# Reading a nanobody interface on a Pseudomonas cupin

The surface this nanobody covers is a stretch of strands and neighbouring loops, where aromatic and aliphatic side chains lie among charged groups and glutamines. It belongs to the target, an (S)-ureidoglycine aminohydrolase cupin domain-containing protein from Pseudomonas.

Target sequence: MRKSAPNFAPRYTFTSPTPVGQPLGEPVALTRTAAHRPLADGNGVTGIWECTPGRFRRQVEQAEYSYIVSGEGRFTPDEGQAVEFRAGDALYFAAATQGTWDIRQTVRKTYLIFD

Starting nanobody: QVQLVESGGGLVQAGGSLRLSCAVSGRTSSVYSVGWFRQAPGKEREFVAGISRRVDLTYVADSAKGRFTISRDNAKNSVYLQMDSLKPEDTALYYCAARTRIARDFYISEDEFDYWGQGTQVTVSS

Backbone model:
């Protein structure tokens, strides 16, 4: 006897691309987000983020764990060493991290933001 | 439910100072950050300054950098905007707003803020 059909992942639609809030010159990176939703236990949010090439300031209020699905770039925290990243890398941002993104090839990443 | 009430607006001469207050009430424990926005006649509303209630993180827009300081008093559930060296172009209706959900970014975009005050008028004469 076969099992019932498995649950499939929810479909997702990306938001319209919007410019980053604090760009540093040209090109101005555009971001879009998909599947942004609370975790089942209510202790965080998860989603998918895409960002086109550009340099921009980022301020990370809550801690974030991210996995880079595609693309590449560099994050330079205001304090600490710059981190080069590409597809297959995981990134962790402590709460209150400030720094500069330099996206060189359009990034798609999954993220988990938590307290 | 979160309520925000601005105060401290008024008429001041160029070069003068004002201190705006934002009193936050209701479910204040749900508030992650508070931002100040302003809207001049005929213009779109723009971000001025923001402060996290949970971590030591603030941001002031370039147009106000060096002149405006944002601060908080969590015991009084209040956020303050100290505005120094005021210019006529600072004339606007000033709003405070609260963000009550975890967001991807600490922000300046009004789309991230889900509760808004009624605004307080600041008029800077030349």
């Amino acid at each position: 006897m076969r099992k019932s059909a498995p649950n499939f992942a929810p479909r997702y639609t990306f938001t319209s691309p919007t410019p980053v809030g604090q760009p540093l010159g040209e090109p101005v990176a555009l971001t879009r987000t998909a599947a942004h939703r609370p975790l089942a236990d209510g202790n965080g949010v998860t989603g998918i983020w895409e960002c086109t090439p550009g340099r921009f300031r980022r301020q990370v209020e809550q801690a974030e764990y991210s996995y880079i699905v595609s693309g590449e770039g560099r994050f330079t925290p205001d304090e600490g060493q710059a981190v080069e990243f590409r597809a297959g890398d995981a990134l962790y941002f402590a709460a209150a991290t400030q720094g500069t993104w330099d996206i060189r090839q359009t990034v798609r990443k999954t993220y988990l933001i938590f307290d | 439910q979160v309520q925000l009430v601005e105060s401290g607006g008024g008429l001041v001469q160029a070069g003068g100072s004002l201190r705006l207050s934002c009193a936050v009430s209701g479910r204040t424990s749900s508030v992650y950050s508070v931002g100040w926005f302003r809207q001049a006649p005929g213009k779109e509303r723009e971000f001025v300054a923001g402060i996290s209630r949970r971590v030591d993180l603030t941001y002031v827009a370039d147009s106000a950098k060096g002149r405006f300081t944002i601060s908080r008093d969590n015991a009084k559930n209040s956020v303050y905007l100290q505005m120094d060296s005021l210019k006529p172009e600072d004339t606007a209706l000033y709003y405070c707003a609260a963000r009550t959900r975890i967001a991807r970014d600490f922000y300046i975009s009004e789309d991230e803020f889900d509760y808004w005050g009624q605004g307080t008028q600041v008029t800077v004469s030349s």

Residues are numbered sequentially along each chain, not by an antibody scheme. All structures and outcomes here are predictions, untested by experiment. Every edit is to the binder, and each trial is compared with the best design so far.

## 1. What does serine 33 to asparagine do?

The edit is predicted to be harmful. Ser33, in CDR1, only grazes the target's Glu61, and with asparagine the complex has no reliable placement. A larger side chain may not fit here, though no contact shows this.

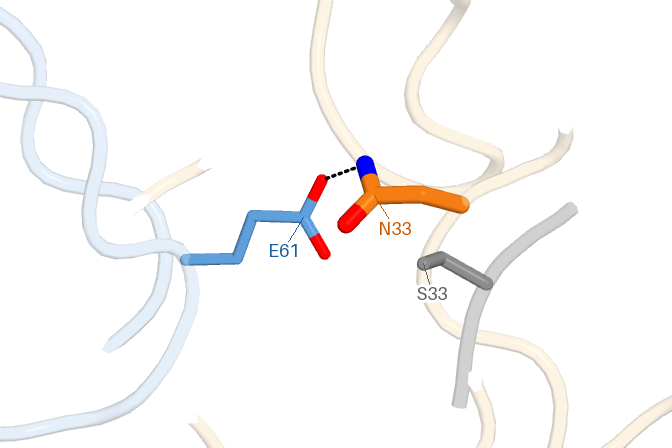
Serine 33 to asparagine near Glu61, with the old side chain gray, the new one orange and the target's residues blue. These views use one predicted model apiece and draw its polar contacts as dashes; the text follows the consensus of the predictions, so the two can differ.

## 2. How do tyrosine 32 to phenylalanine and arginine 104 to histidine fare together?

The modelled interaction gets stronger, and both edits are carried forward. Phe32 keeps tyrosine's contact with the target's Gln62 and adds Asp115. In CDR3, Arg104 lay against the target's Trp49 and Tyr111, with a backbone hydrogen bond to Arg58. His104 keeps the aromatic contacts, adds Ile113 and hydrogen-bonds to Lys109.

A compact, largely neutral ring plausibly suits a lysine neighbour better than another positive charge does, but the edits share the credit.

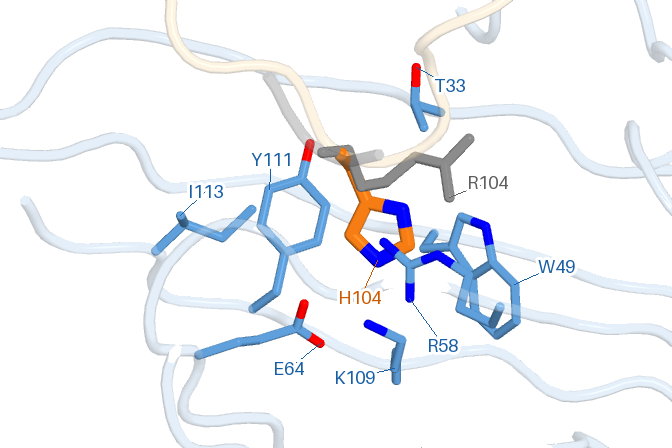
Arginine 104 to histidine among the target's Trp49, Arg58, Lys109, Tyr111 and Ile113.

## 3. What follows from leucine 57 to arginine with histidine 104 to glycine?

Predicted binding becomes far weaker, and no dependable pose emerges. Leu57, in CDR2, rested on the target's Gln59, Glu61, Ala96 and Gln98. Arginine puts a long, charged group there, while glycine removes the ring beside the target's Trp49 and Tyr111. Either could be responsible.

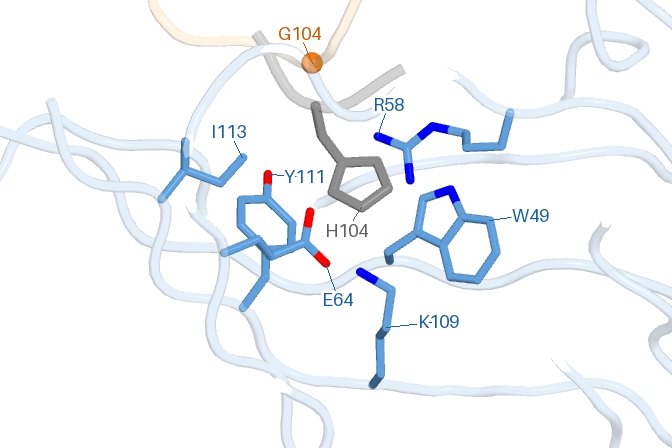
Histidine 104 to glycine, laid onto the earlier design's pose, near the target's Trp49, Lys109 and Tyr111.

## 4. Does threonine 58 to histidine matter?

It is predicted to be helpful, and His58 joins the best design so far. Thr58 had no consistent partner, whereas His58 makes a backbone hydrogen bond to the target's Gln59. The binder's Phe106 also settles against Gln59. Since the bond involves backbone, the benefit may come from how CDR2 sits.

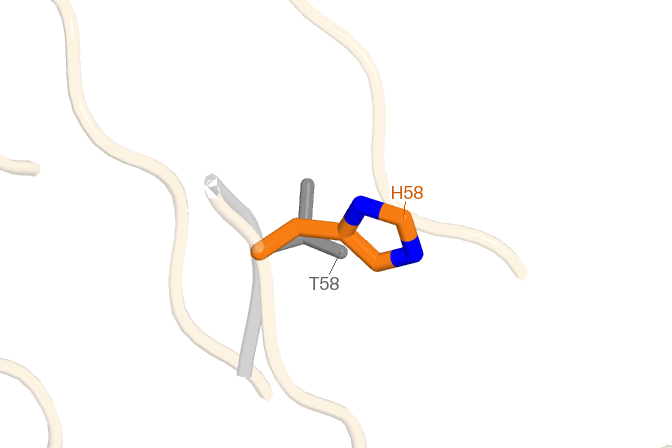
Threonine 58 to histidine, with no target residue close enough to be drawn.

## 5. What about phenylalanine 32 to isoleucine, valine 55 to methionine and phenylalanine 106 to leucine?

Together they weaken the modelled interaction. Ile32 gives up the target's Gln62 and Asp115 and merely brushes Glu61. Met55 trades valine's contacts with Glu61 and Ala96 for Ala95, while Leu106 keeps Gln59 and Glu61.

The binder's Ser52 also stops packing against Glu61, and its Asp105 loses a salt bridge to the target's Arg58. The changed shapes seem to loosen the fit, but no single edit can be blamed.

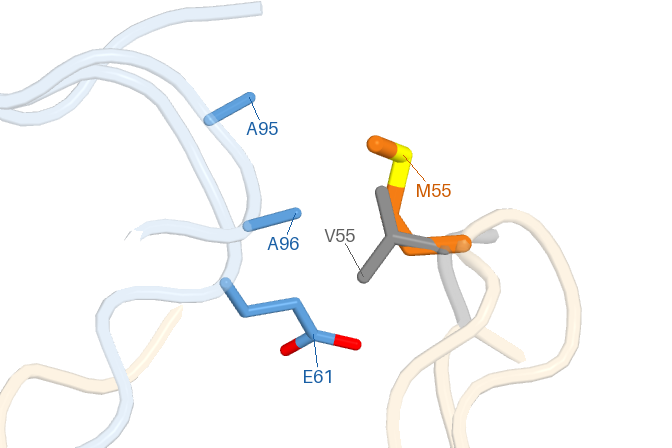
Valine 55 to methionine beside the target's Glu61, Ala95 and Ala96.

## 6. Where do aspartate 56 to proline, tyrosine 107 to leucine and isoleucine 108 to leucine lead?

They lead to stronger predicted binding, and all three are kept. Asp56 had no lasting contact, and Pro56 lightly touches the target's Ala96. Position 107 lets go of the target's Gly21, but position 108, previously without a regular partner, now rests on Thr18 and Val20.

Leucine's branching may suit that small nonpolar patch, and proline may steady CDR2. This trial cannot separate the effects.

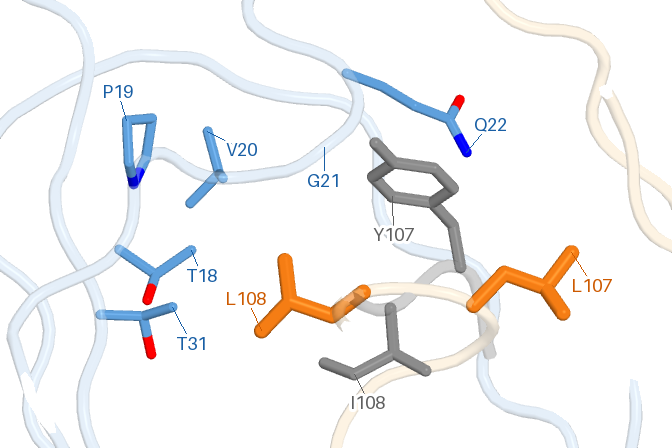
Isoleucine 108 to leucine and tyrosine 107 to leucine near the target's Thr18, Val20 and Gly21.

## 7. What happens with phenylalanine 32 to tyrosine, histidine 104 to arginine and leucine 108 to isoleucine?

The modelled interaction gets much weaker. Tyr32 hydrogen-bonds to the target's Asp115 and Arg104 to Thr33, but histidine's bond to Lys109 is gone. Ile108 leaves Thr18 and Val20 for Gly21. New hydrogen bonds apparently need not compensate for what is displaced.

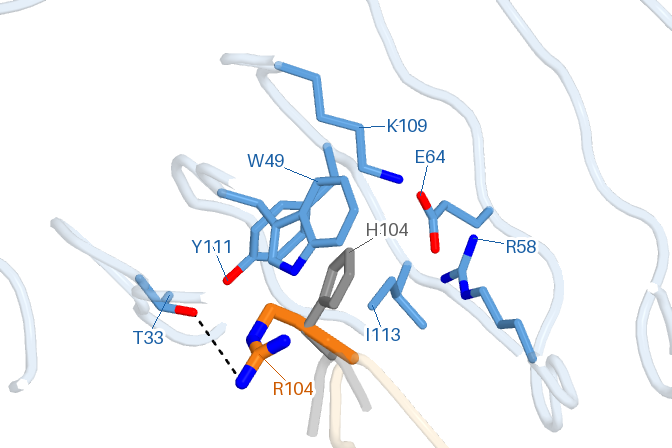
Histidine 104 to arginine near the target's Thr33, Trp49, Lys109 and Tyr111.

## 8. How much does valine 55 to isoleucine change?

It is predicted to be very harmful. Ile55 touches the target's Glu61 and Ala96 just as valine does, but its neighbours suffer. The binder's Ser52 no longer packs against Glu61, Leu57 leaves Ala96, and His58 loses its bond to Gln59. One extra carbon may be enough to push CDR2 out of place.

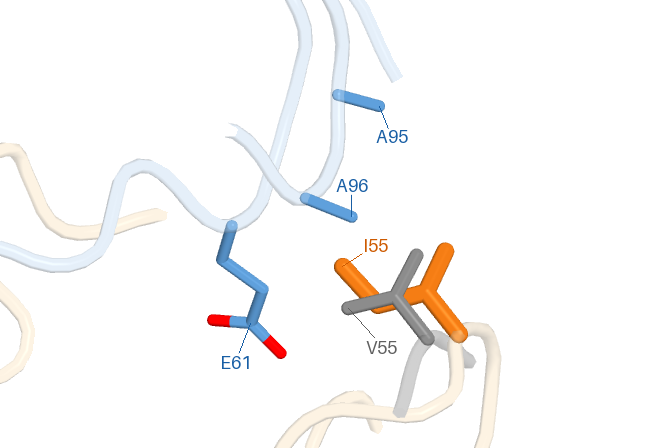
Valine 55 to isoleucine beside the target's Glu61, Ala95 and Ala96.

## 9. And tyrosine 59 to arginine?

This edit is predicted to be harmless but brings no gain, so tyrosine stays. Both side chains lie against the target's Gln22, which suggests that this contact does not need a ring.

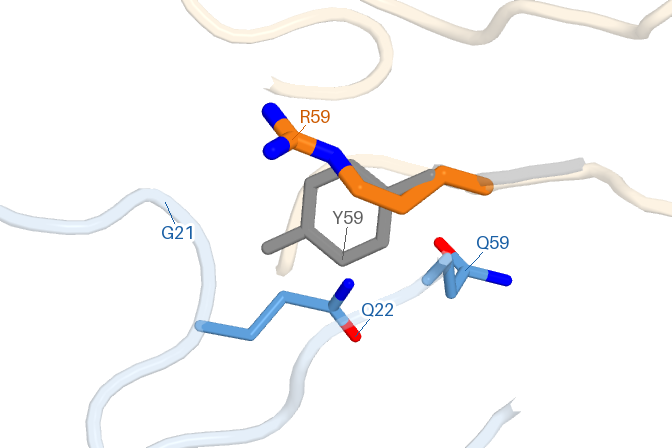
Tyrosine 59 to arginine near the target's Gly21, Gln22 and Gln59.

## 10. What comes of phenylalanine 32 to glutamine with arginine 99 to leucine?

Modelled binding weakens sharply. Where phenylalanine pressed on the target's Gln62 and Asp115, Gln32 only skims Glu61 and Gln62. In CDR3, Arg99 formed a salt bridge with the target's Glu61, which uncharged leucine cannot replace. The binder's Leu108 also slips off Thr18. The lost ring and the lost charge could both contribute.

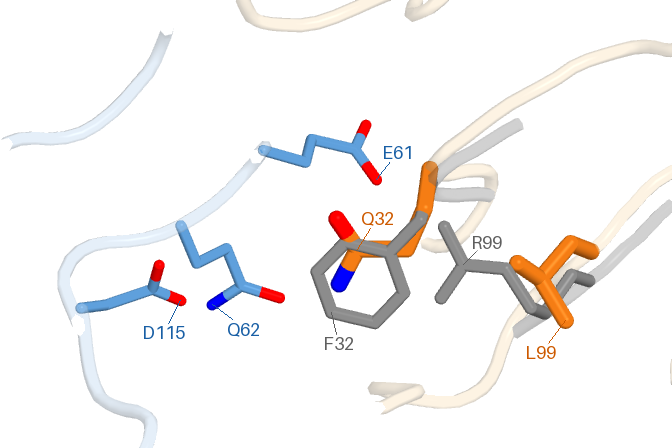
Phenylalanine 32 to glutamine and arginine 99 to leucine near the target's Glu61, Gln62 and Asp115.

## 11. What is the effect of proline 56 to histidine?

The predicted interaction gets weaker. Proline's faint touch on the target's Ala96 disappears, and the binder's Leu108 loses Thr18. So slight a contact hardly explains the result, and proline may matter more for restraining the loop.

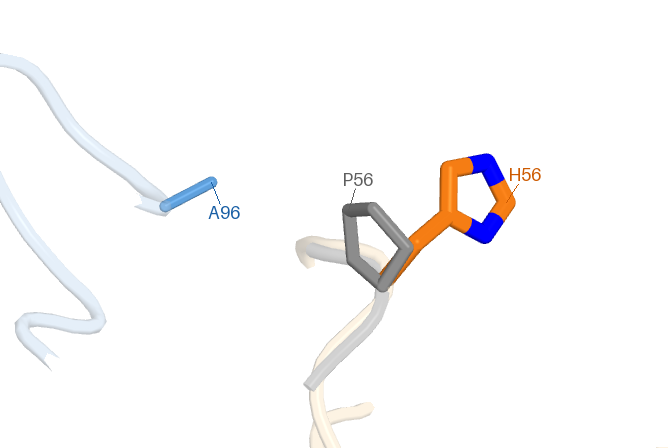
Proline 56 to histidine near the target's Ala96.

## 12. How does the design take arginine 99 to proline, aspartate 105 to asparagine and phenylalanine 106 to methionine?

The combination is predicted to be very harmful, leaving the binder's placement uncertain. Arg99 paired with the target's Glu61, Asp105 lightly touched Thr31, Trp49 and Arg58, and Phe106 covered Gln59 and Glu61. Two charges and a ring leave CDR3 at once, and proline may reshape it, so the cause is unresolved.

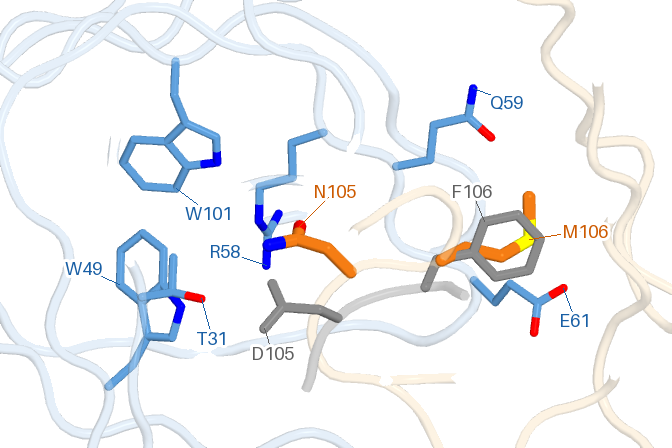
Aspartate 105 to asparagine and phenylalanine 106 to methionine near the target's Trp49, Arg58, Gln59 and Glu61.

## 13. What do phenylalanine 32 to tyrosine, histidine 58 to threonine and histidine 104 to arginine do?

They greatly weaken the modelled interaction. Tyr32 keeps the target's Gln62 but loses Asp115, and of histidine's partners Arg104 keeps only Tyr111. Thr58 retains the backbone bond to Gln59, so that bond does not require histidine.

The binder's Asp105 and Phe106 gain interactions with the target's Arg58 and Gln59, but Ile102 loses a backbone bond to His36 and Leu108 leaves Thr18. CDR3 appears to sit less well overall.

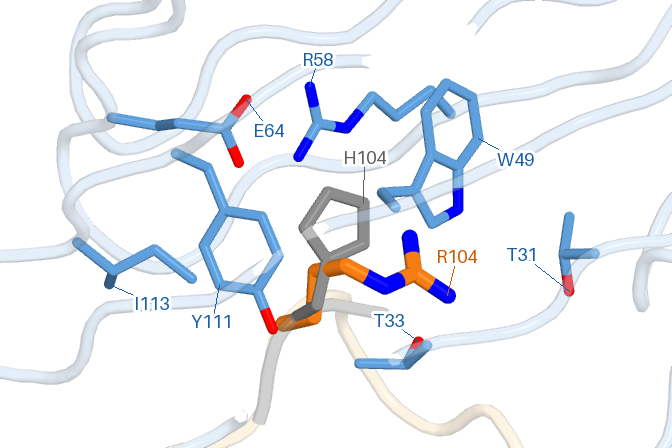
Histidine 104 to arginine near the target's Trp49, Arg58, Tyr111 and Ile113.

## 14. What if phenylalanine 32 to tyrosine and histidine 104 to arginine accompany leucine 108 to phenylalanine?

Binding is predicted to weaken. Tyr32 keeps its partners and adds a hydrogen bond to the target's Asp115. However, Arg104 leaves the aromatic patch for Thr33 and His36, and Phe108 fails to hold Thr18 and Val20.

New hydrogen bonds form from the binder's Ser33 to Glu61 and from Asp105 to Thr31, while His58 and Phe106 both lose the target's Gln59. This rearrangement seems to cost more than it returns.

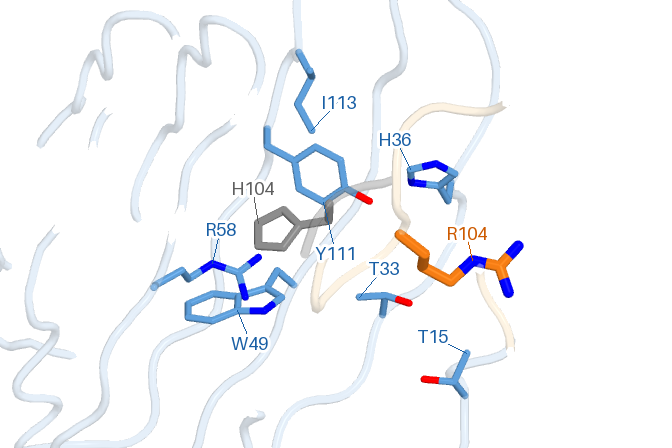
Histidine 104 to arginine near the target's Thr33, His36, Trp49 and Tyr111.

## 15. What does histidine 104 to proline do by itself?

The modelled interaction gets far weaker. Pro104 still meets the target's Trp49 and Tyr111, keeps the backbone bond to Arg58 and adds Thr33, but it loses Ile113 and Lys109. Despite some new contacts elsewhere, the binder's Phe32 and Ile102 leave Gln62, and His58 loses its bond to Gln59.

Touching the aromatics appears insufficient. Histidine's polar ring, or the backbone shape it allows, probably matters too.

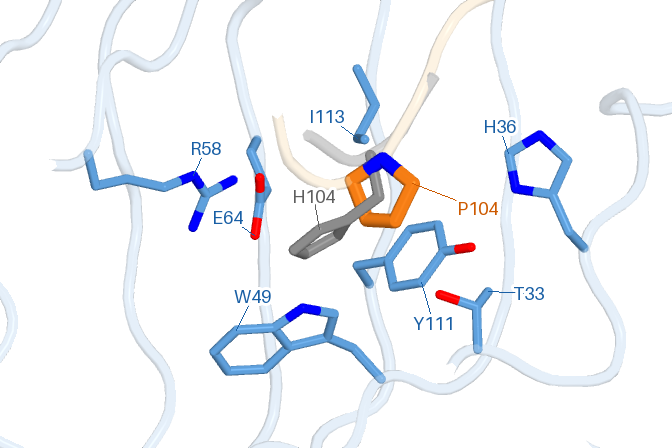
Histidine 104 to proline near the target's Thr33, Trp49, Arg58 and Tyr111.

## What this target wants from a binder

The best design overall comes from trial 6 and carries Phe32, Pro56, His58, His104, Leu107 and Leu108. It is predicted to bind far better than the start, with a confidently modelled interface.

Final nanobody: QVQLVESGGGLVQAGGSLRLSCAVSGRTSSVFSVGWFRQAPGKEREFVAGISRRVPLHYVADSAKGRFTISRDNAKNSVYLQMDSLKPEDTALYYCAARTRIAHDFLLSEDEFDYWGQGTQVTVSS

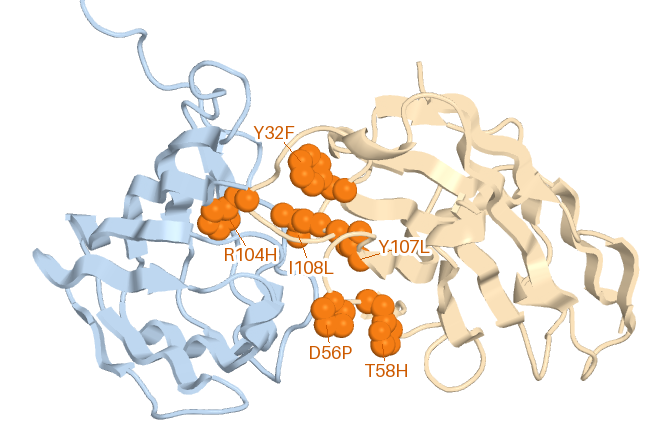
The final complex, with the target pale blue, the binder pale orange and side chains that differ from the start as orange spheres.

In CDR3, the predictions favor histidine at 104, against the target's Trp49, Tyr111 and Ile113 and bonded to Lys109. They also favor leucine at 108 for Thr18 and Val20. The binder's Ile102 covers Gly44, Val45, Gln62 and Ile113, and Phe106 covers Gln59 and Glu61.

The target's acids are met by the binder's Arg99 and Ser52 at Glu61, and by Arg54 and Phe32 at Asp115, although the need for each is not isolated. In CDR2, the favored run is a compact Val55, a rigid Pro56, a nonpolar Leu57 and His58, while position 59 accepts tyrosine or arginine.

Single edits argue against asparagine at 33, isoleucine at 55, histidine at 56 and proline at 104. Combined edits suggest, less firmly, avoiding the loss of the ring at 32 or the charge at 99, and the pairing of Tyr32 with Arg104.